# Exploring a minibinder interface with an N-acetyltransferase

The target is an N-acetyltransferase from Alphaproteobacteria: MPDAERPKKAAPSASETVGREDWPSKGRYRIVVDGVEAEMTYSRAGKELIIIDHTDVPAALRGRKVGERLARQAVEDARREGVAIIPLCPFAKAQIERHPEWQDVLRK

The starting design is a 94-residue minibinder: DNDEDYYRIRLNVYGGRASLVVVLNLEDAPPEKLRKLEEAARKAREYMERNPDITRGYHFEYFPDRDRFILAARGREESARELAEFLRDFLNSQ

The predicted pose of the binder on its target:
Amino acid sequence: MPDAERPKKAAPSASETVGREDWPSKGRYRIVVDGVEAEMTYSRAGKELIIIDHTDVPAALRGRKVGERLARQAVEDARREGVAIIPLCPFAKAQIERHPEWQDVLRK
Amino acid sequence: DNDEDYYRIRLNVYGGRASLVVVLNLEDAPPEKLRKLEEAARKAREYMERNPDITRGYHFEYFPDRDRFILAARGREESARELAEFLRDFLNSQ
Repeated sequence: MPDAERPKKAAPSASETVGREDWPSKGRYRIVVDGVEAEMTYSRAGKELIIIDHTDVPAALRGRKVGERLARQAVEDARREGVAIIPLCPFAKAQIERHPEWQDVLRK
Repeated sequence: DNDEDYYRIRLNVYGGRASLVVVLNLEDAPPEKLRKLEEAARKAREYMERNPDITRGYHFEYFPDRDRFILAARGREESARELAEFLRDFLNSQ
């Protein structure tokens, strides 16, 4: 049986949106789904470049496109801010390669 | 001069693995510093060629009309730490 039915739906919690913490030399994207946290971290090189250096999507969140959501937010922010991305992390690199429409943000 | 104006080396460690980001700003470097920065870039490349477990990184390198050199690497913590320490010692030496 599913959890007791939820006849009164609440608005999605902020925990299901991608959050961002940004510092002068580094930052990270974070999302919590079903109490489990996933993240994607980056290093800054000046104001015009970030290097995505790590992605952690726990096994409990596999198949839920959580890593794709993290990468999408990083790409959208990079476009807005005029920032280029070097995807050092193999996961982030694969995500961007899988999405041709994201590749305008790549630094060669 | 503040050396942070010409280079930065960051090492981030994750469970026995590490990422290493090296940024060398070549654009406005005086000739003596430029030669040292270019040598650091060459030494970093040679180290990575001899240590393939610090490969698979994406790095960005300019030399002919220099803007900056970027080495972005991911590998074993020990290898990344060794390269970071080597570059810091080299860049800080007289």

The site spans target strands carrying Ser43, Ile51, Asp53 and His54, flanked by the Gly46 loop and a nonpolar patch at Leu88 and Pro90. The binder meets it with four strands. All structures and outcomes here are computed predictions, plausible but untested by experiment. Replacements are always in the binder, and their contact partners are in the target.

## Tyr14 to Gln, Tyr58 to Asp, Ala72 to Trp, Arg74 to Ser

Tyr14 rests against target His54. Ala72, Arg74 and, marginally, Tyr58 meet target Leu88, while Arg74 also reaches Pro90 and the Asp53 backbone. These replacements appear highly detrimental to binding relative to the start. No reliable complex emerges, perhaps because tryptophan crowds Leu88 while serine gives up arginine's reach.

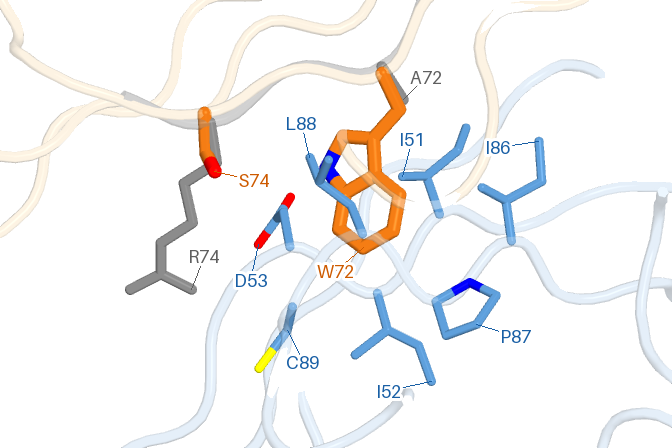
Ala72 to Trp and Arg74 to Ser overlaid on the earlier pose near target Asp53 and Leu88, with old side chains gray, new ones orange and target residues blue. Only one of the repeated predictions is pictured each time, with dashes for its possible hydrogen bonds; the text goes by what most predictions agree on, which may be fewer bonds.

## Arg8 to Ile, Tyr14 to Phe, Phe60 to Val, Ala73 to Thr

On strand 1, Arg8 hydrogen-bonds to the target's Arg44 backbone and Tyr14 meets His54. Ala73 grazes Leu88, and Phe60 has no lasting partner. The set is likely about neutral for binding, so the start remains the best design so far. Ile8 loses the hydrogen bond, but Phe14 still meets His54, suggesting that the tyrosine hydroxyl is dispensable.

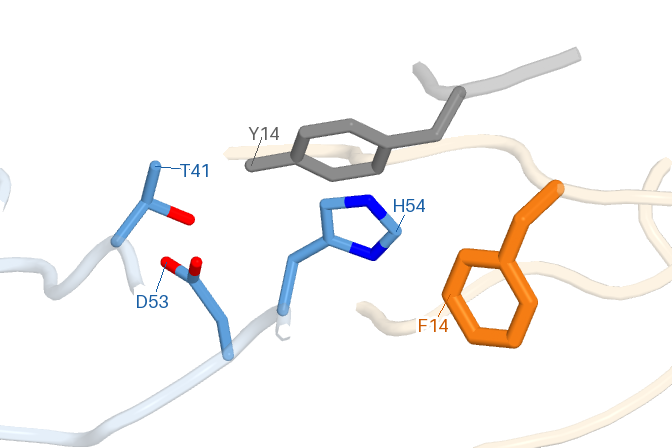
Tyr14 to Phe beside target Thr41, Asp53 and His54.

## Gly57 to Arg, Phe63 to Leu, Arg74 to Tyr

On strand 3, Gly57 only brushes target Leu88 and Phe63 makes no consistent contact. On strand 4, Arg74 bonds to the Asp53 backbone and covers Leu88 and Pro90. The changes seem to help, and all are carried forward.

Arg57 hydrogen-bonds to the target's Leu88 backbone and lies against Leu88, Pro90 and Lys93. Tyr74 keeps the nonpolar contacts without the Asp53 bond, and Leu63 skims Leu49 and Arg107. Fuller coverage of the Leu88 patch may explain the gain.

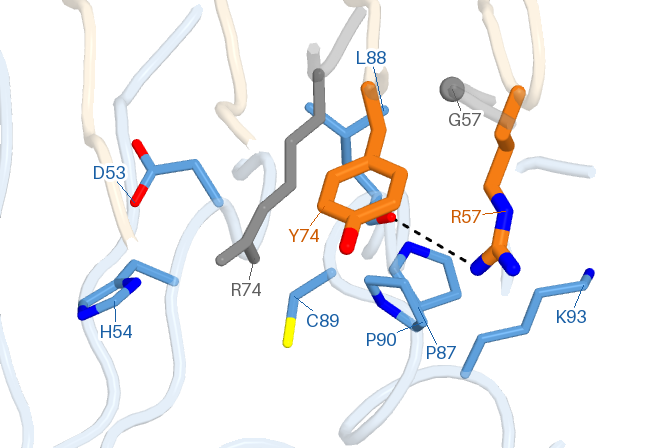
Arg74 to Tyr and Gly57 to Arg around target Leu88, Pro90 and Lys93.

## Asp1 to Phe, Arg8 to Glu, Ser19 to Asn

Arg8 and strand 2's Ser19 hydrogen-bond to the target backbone at Arg44 and Asp53, respectively, while Asp1 has no stable partner. The combination appears very damaging to binding and leaves the binder's placement uncertain. Glutamate cannot donate arginine's hydrogen bond, and asparagine may be too large beside Asp53.

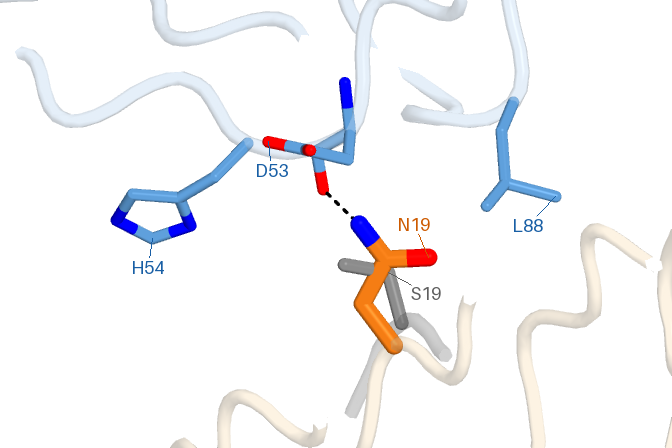
Ser19 to Asn near target Asp53, His54 and Leu88.

## Arg57 to Lys, Glu61 to Arg, Ile70 to Asp, Ala72 to Glu

Arg57 and Ala72 contact target Leu88, Ile70 meets Ala45, and Glu61 forms a salt bridge with Arg107. This design likely binds far worse than the best design so far. It has no dependable pose, plausibly because acids land on nonpolar surface and Arg61 faces another positive charge.

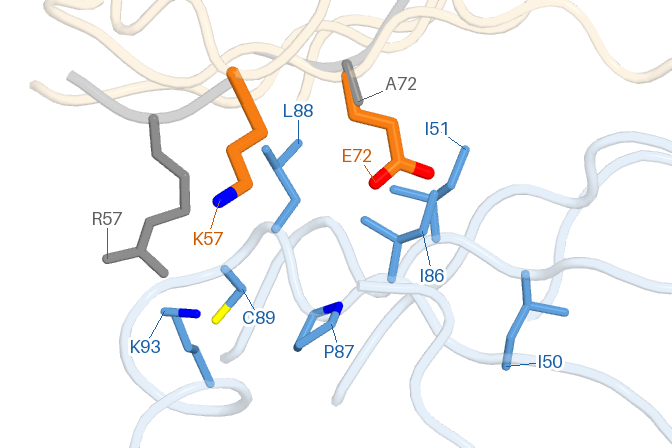
Arg57 to Lys and Ala72 to Glu overlaid on the earlier pose near target Ile51, Leu88 and Lys93.

## Arg8 to Met, Arg10 to Phe, Leu63 to Ala, Arg68 to Lys

Arg8 bonds to the target's Arg44 backbone, and Arg10 pairs with Asp53. Leu63 and Arg68 make only glancing contacts. The changes seem to hurt. Phe10 settles against Ser25 and Ser43, but positions 63 and 68 disengage and binder Ile70 leaves Ala45. The new packing probably cannot repay the lost hydrogen bond and salt bridge.

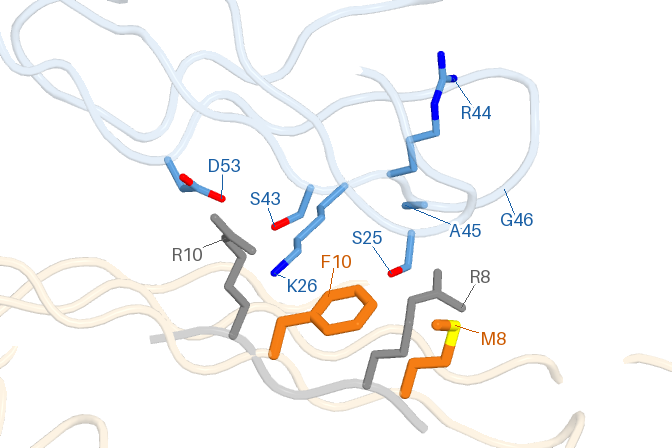
Arg10 to Phe and Arg8 to Met near target Ser25, Ser43, Arg44 and Asp53.

## Val21 to Trp, Arg68 to Tyr, Ala72 to Ser

Val21, on strand 2, sits against target Ser43 and Ile51. Arg68 grazes Ala45 and Gly46, and Ala72 meets Leu88. These replacements appear strongly detrimental to binding, with no convincing complex. Tryptophan may not fit the space valine occupies.

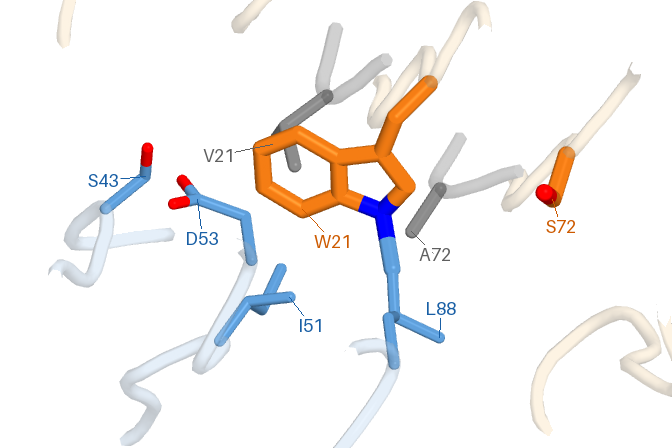
Val21 to Trp and Ala72 to Ser near target Ser43, Ile51 and Leu88.

## Arg8 to Trp, Arg57 to Ser, Ala72 to Gly, Tyr74 to Ser

Arg8 contacts target Ser25 and Arg44, while the other three gather around Leu88. Relative to the best design so far, the set is likely very harmful to binding. The pose becomes uncertain, perhaps because the smaller residues leave the nonpolar patch uncovered.

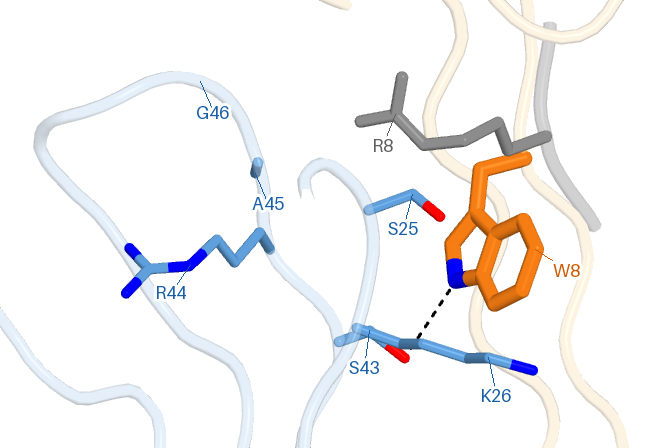
Arg8 to Trp beside target Ser25 and Arg44.

## Arg10 to Thr, Leu20 to Val, Glu61 to Tyr

Arg10 and Glu61 form salt bridges with target Asp53 and Arg107, and Leu20 just reaches Leu88. The changes seem to hurt badly. No clear docking emerges, and removing the complementary charges is a plausible cause.

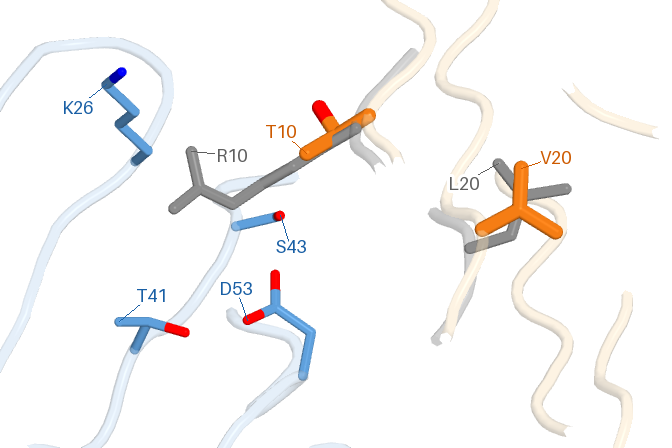
Arg10 to Thr and Leu20 to Val overlaid on the earlier pose near target Lys26, Ser43 and Asp53.

## Arg57 to His, His59 to Arg, Leu63 to Gln

Along strand 3, Arg57 bonds to the target's Leu88 backbone, His59 rests on Ile86, and Leu63 skims Leu49 and Arg107. This trio appears severely detrimental to binding and yields no trustworthy pose. Histidine may fall short of the backbone, while Arg59 could bring positive charge too near target Arg107.

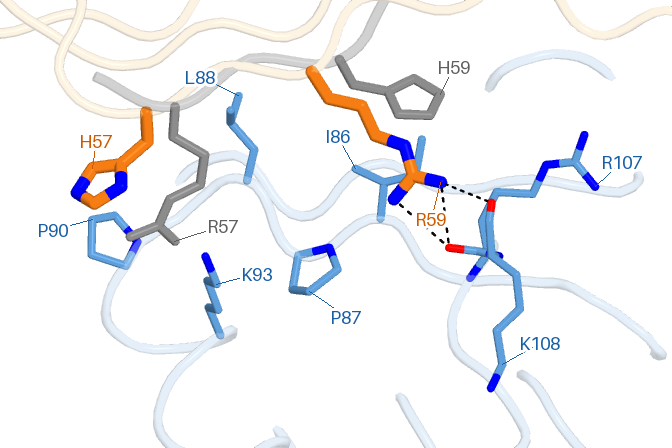
His59 to Arg and Arg57 to His near target Ile86, Leu88 and Arg107.

## Arg8 to Tyr, Leu20 to Phe, Ile70 to Val, Ala72 to Gln

Arg8 meets target Ser25 and Arg44, and Ile70 meets Ala45. Ala72 lies against Leu88, which Leu20 brushes. Binding is likely much poorer than for the best design so far. Larger residues at 20 and 72 might crowd the interface, but without a reliable pose the cause stays open.

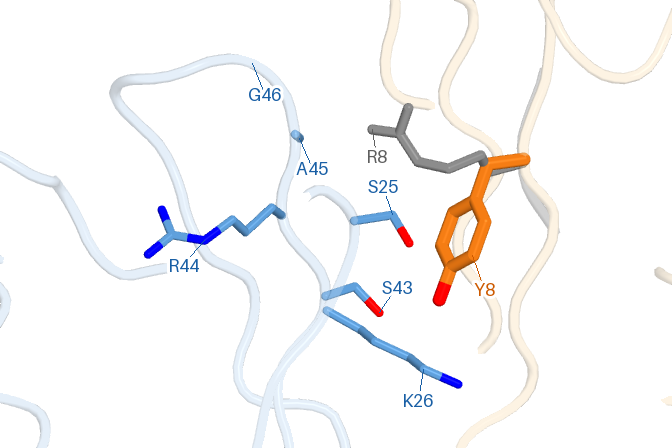
Arg8 to Tyr overlaid on the earlier pose near target Ser25 and Arg44.

## Tyr14 to Ser, Leu37 to Gln, Arg68 to Gln, Phe69 to Leu

Tyr14 lies against target His54, and Arg68 lightly touches Ala45 and Gly46. Neither Leu37, in helix 1, nor Phe69, on strand 4, steadily contacts the target. The changes seem to help greatly, and this becomes the best design so far.

Gln68 hydrogen-bonds to the target's Gly46 backbone. Binder Leu63 now nestles against Ala45 and Leu49, and binder Asp65 against Gly46. In exchange, Ser14 hardly reaches His54, and binder Val21 and Ile70 lose their packing with Ser43 and Ala45. A shorter, neutral residue at 68 may let the Gly46 loop sit closer, though the other replacements could contribute.

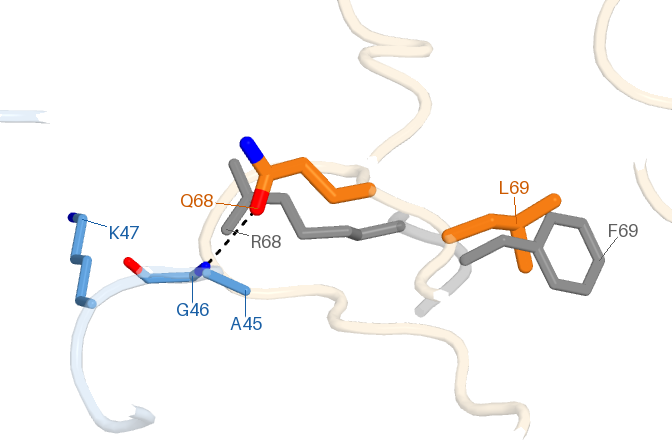
Arg68 to Gln and Phe69 to Leu near target Ala45, Gly46 and Lys47.

## Leu63 to Val, Asp65 to Ser, Ala73 to Pro

Leu63 covers target Ala45 and Leu49, the loop residue Asp65 bonds to the Lys47 backbone, and Ala73 grazes Leu88. These replacements appear highly detrimental to binding, leaving no credible pose. Proline lacks a backbone NH and may disrupt strand 4, while the shortened side chains may lose their partners.

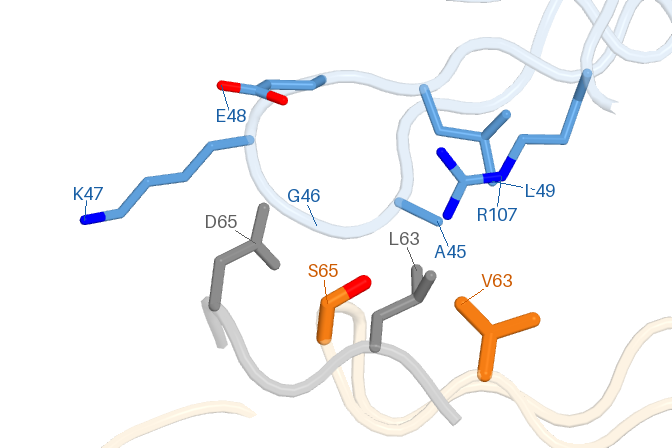
Asp65 to Ser and Leu63 to Val overlaid on the earlier pose near target Ala45, Lys47 and Leu49.

## Asn12 to Arg, Val13 to Thr, Glu61 to Gln

Asn12 and, faintly, Val13 touch target His54, while Glu61 pairs with Arg107. The set is likely detrimental to binding relative to the best design so far. Arg12 gains a salt bridge to Glu39 and a hydrogen bond to Thr41, but Gln61 merely leans on Arg107. Binder Arg8 also loses a bond to the Ser25 backbone, and Asp65 its packing with Gly46. These losses apparently outweigh the gains.

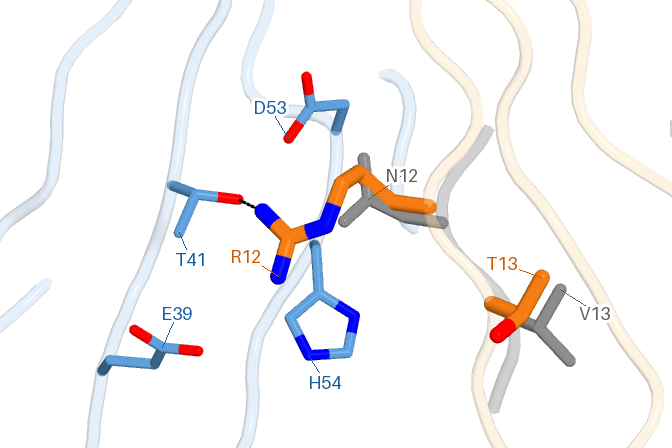
Asn12 to Arg and Val13 to Thr near target Glu39, Thr41 and His54.

## Val21 to Asn, Arg57 to Glu, Arg66 to Trp, Ala73 to Leu

Val21 meets target Ile51, Arg66 lies along Gly46 and Lys47, and Ala73 brushes Leu88. Arg57 bonds to the Leu88 backbone despite the positive Lys93 nearby. The changes seem to hurt greatly.

Glu57 gains a salt bridge with Lys93 but loses the backbone bond. Asn21 trades Ile51 for hydrogen bonds to Ser43 and Asp53, while Trp66 and Leu73 keep the old contacts. Binder Arg8, Asn12 and Leu63 also lose contacts. The original backbone bonding and nonpolar packing may be worth more than the new polar pairings.

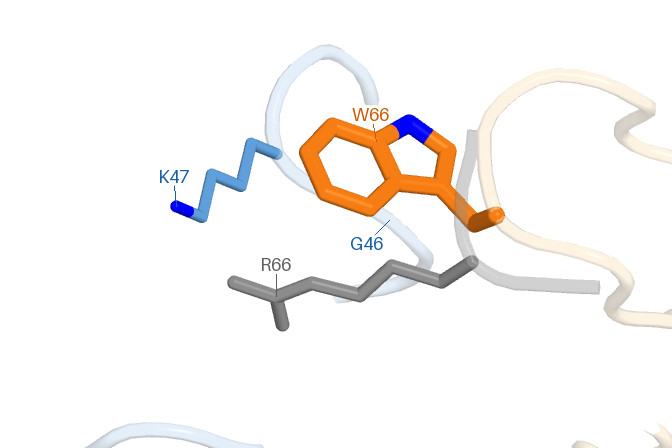
Arg66 to Trp beside target Gly46 and Lys47.

## Arg57 to Lys, Glu61 to Gln, Ala73 to Asp

Arg57 holds the backbone of target Leu88, which Ala73 skims, and Glu61 pairs with Arg107. The combination appears very harmful to binding, and no dependable complex forms. An earlier design with Gln61 stays docked, so suspicion falls on lysine's more limited hydrogen bonding or aspartate's poor fit in a strand.

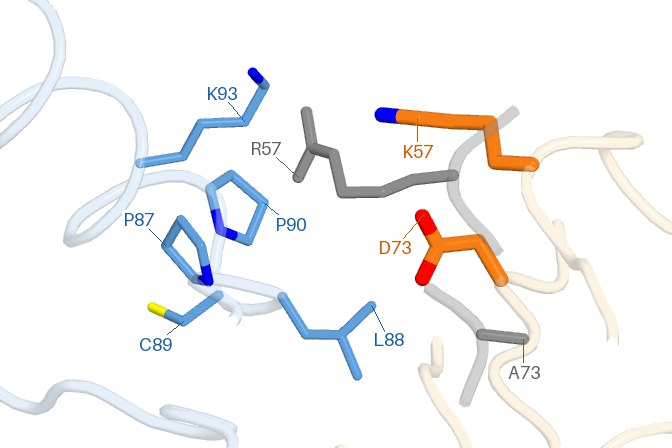
Arg57 to Lys and Ala73 to Asp near target Leu88, Pro90 and Lys93.

## Arg10 to Ile, Arg57 to Ala, Glu61 to Trp, Asp65 to Tyr

Arg10 makes polar contacts with target Tyr42, Ser43 and Asp53, as Arg57 does with Leu88, Glu61 with Arg107, and Asp65 with Lys47. This design likely binds far worse than the best design so far. Ile10 only grazes Ser43, and the other new residues find no steady partner. The binder shifts, presumably for lack of these anchors, and its Arg56 takes over the Leu88 backbone.

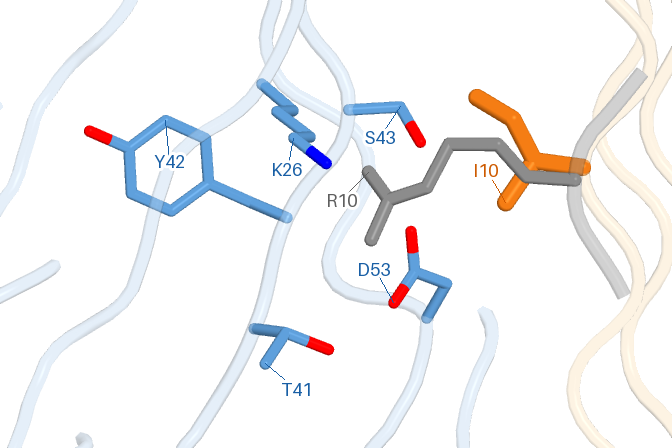
Arg10 to Ile near target Tyr42, Ser43 and Asp53.

## Arg10 to Tyr, Val21 to Ile, Asp65 to Glu, Gln68 to Lys

Arg10 pairs with target Asp53, Val21 meets Ile51, and Asp65 and Gln68 bond to the backbone at Lys47 and Gly46. The changes seem to hurt severely. The binder docks differently, with Tyr10 bonding to Gly46, Glu65 displaced toward Arg107, and Lys68 disengaged. The original polar contacts probably help set its orientation.

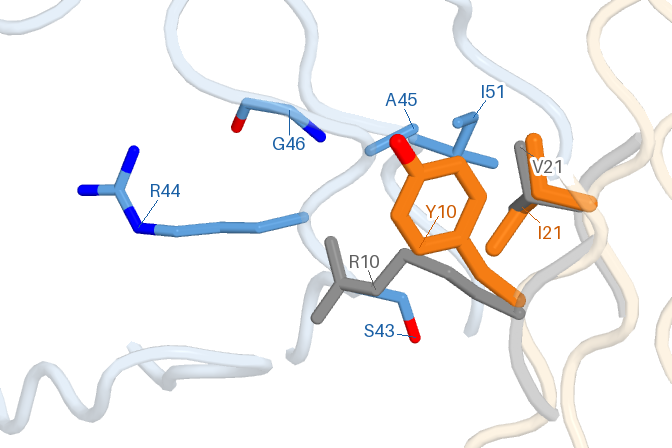
Arg10 to Tyr and Val21 to Ile near target Ala45, Gly46 and Ile51, with the old binder overlaid on the new pose.

## Val23 to Trp, His59 to Trp, Gln68 to Ile, Tyr74 to Met

Val23 brushes target Arg44 and Ala45, His59 meets Ile86, Gln68 bonds to Gly46, and Tyr74 covers Leu88 and Pro90. These replacements appear strongly detrimental to binding, with no reliable placement. The tryptophans may be too bulky, and isoleucine's side chain cannot hydrogen-bond.

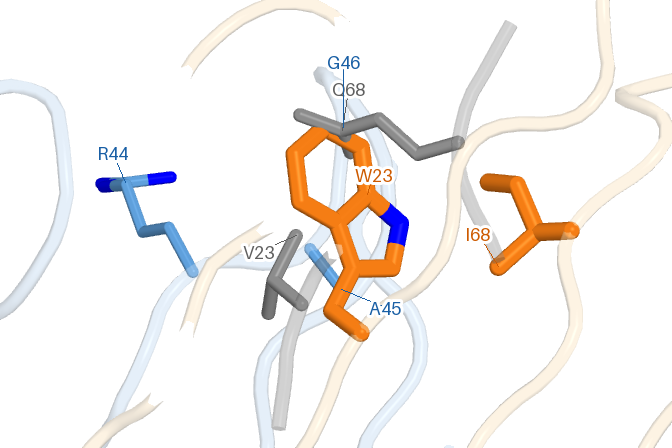
Val23 to Trp and Gln68 to Ile near target Arg44, Ala45 and Gly46.

## What this target wants from a binder

The best design overall combines Gly57 to Arg, Phe63 to Leu and Arg74 to Tyr with Tyr14 to Ser, Leu37 to Gln, Arg68 to Gln and Phe69 to Leu. It has a confidently modelled interface and is predicted to bind far better than the start.

Its sequence is: DNDEDYYRIRLNVSGGRASLVVVLNLEDAPPEKLRKQEEAARKAREYMERNPDITRRYHFEYLPDRDQLILAAYGREESARELAEFLRDFLNSQ

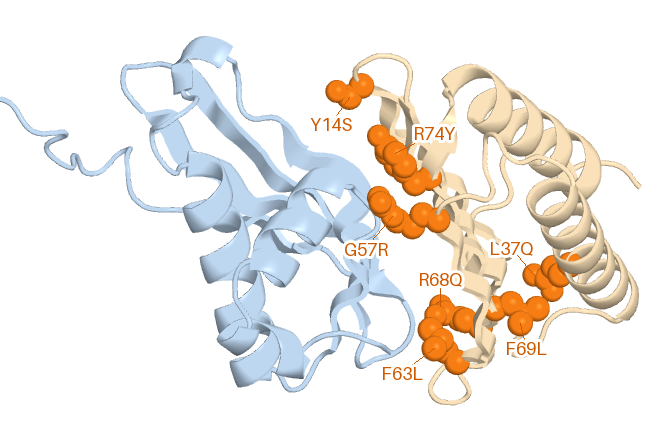
The final complex, with the target pale blue, the binder pale orange and side chains that differ from the start as orange spheres.

Because replacements come in groups, each position's role is an inference. Around target Leu88, the predictions favor a backbone-bonding Arg57, a small Ala72 and an aromatic Tyr74, with His59 against Ile86. At the target's Gly46 loop, they favor a neutral Gln68 and a short, acidic Asp65, both bonding to backbone. Modest nonpolar side chains suit binder positions 21 and 63, facing Ile51 and Leu49.

The favored charge pairs are binder Arg10 with target Asp53 and binder Glu61 with target Arg107, supported by backbone bonds from binder Arg8 and Ser19. A ring at 14 seems optional. The predictions argue against bulk at 21 or 72, charge at 70 or 72, proline in strand 4, and giving up established anchors for a new salt bridge.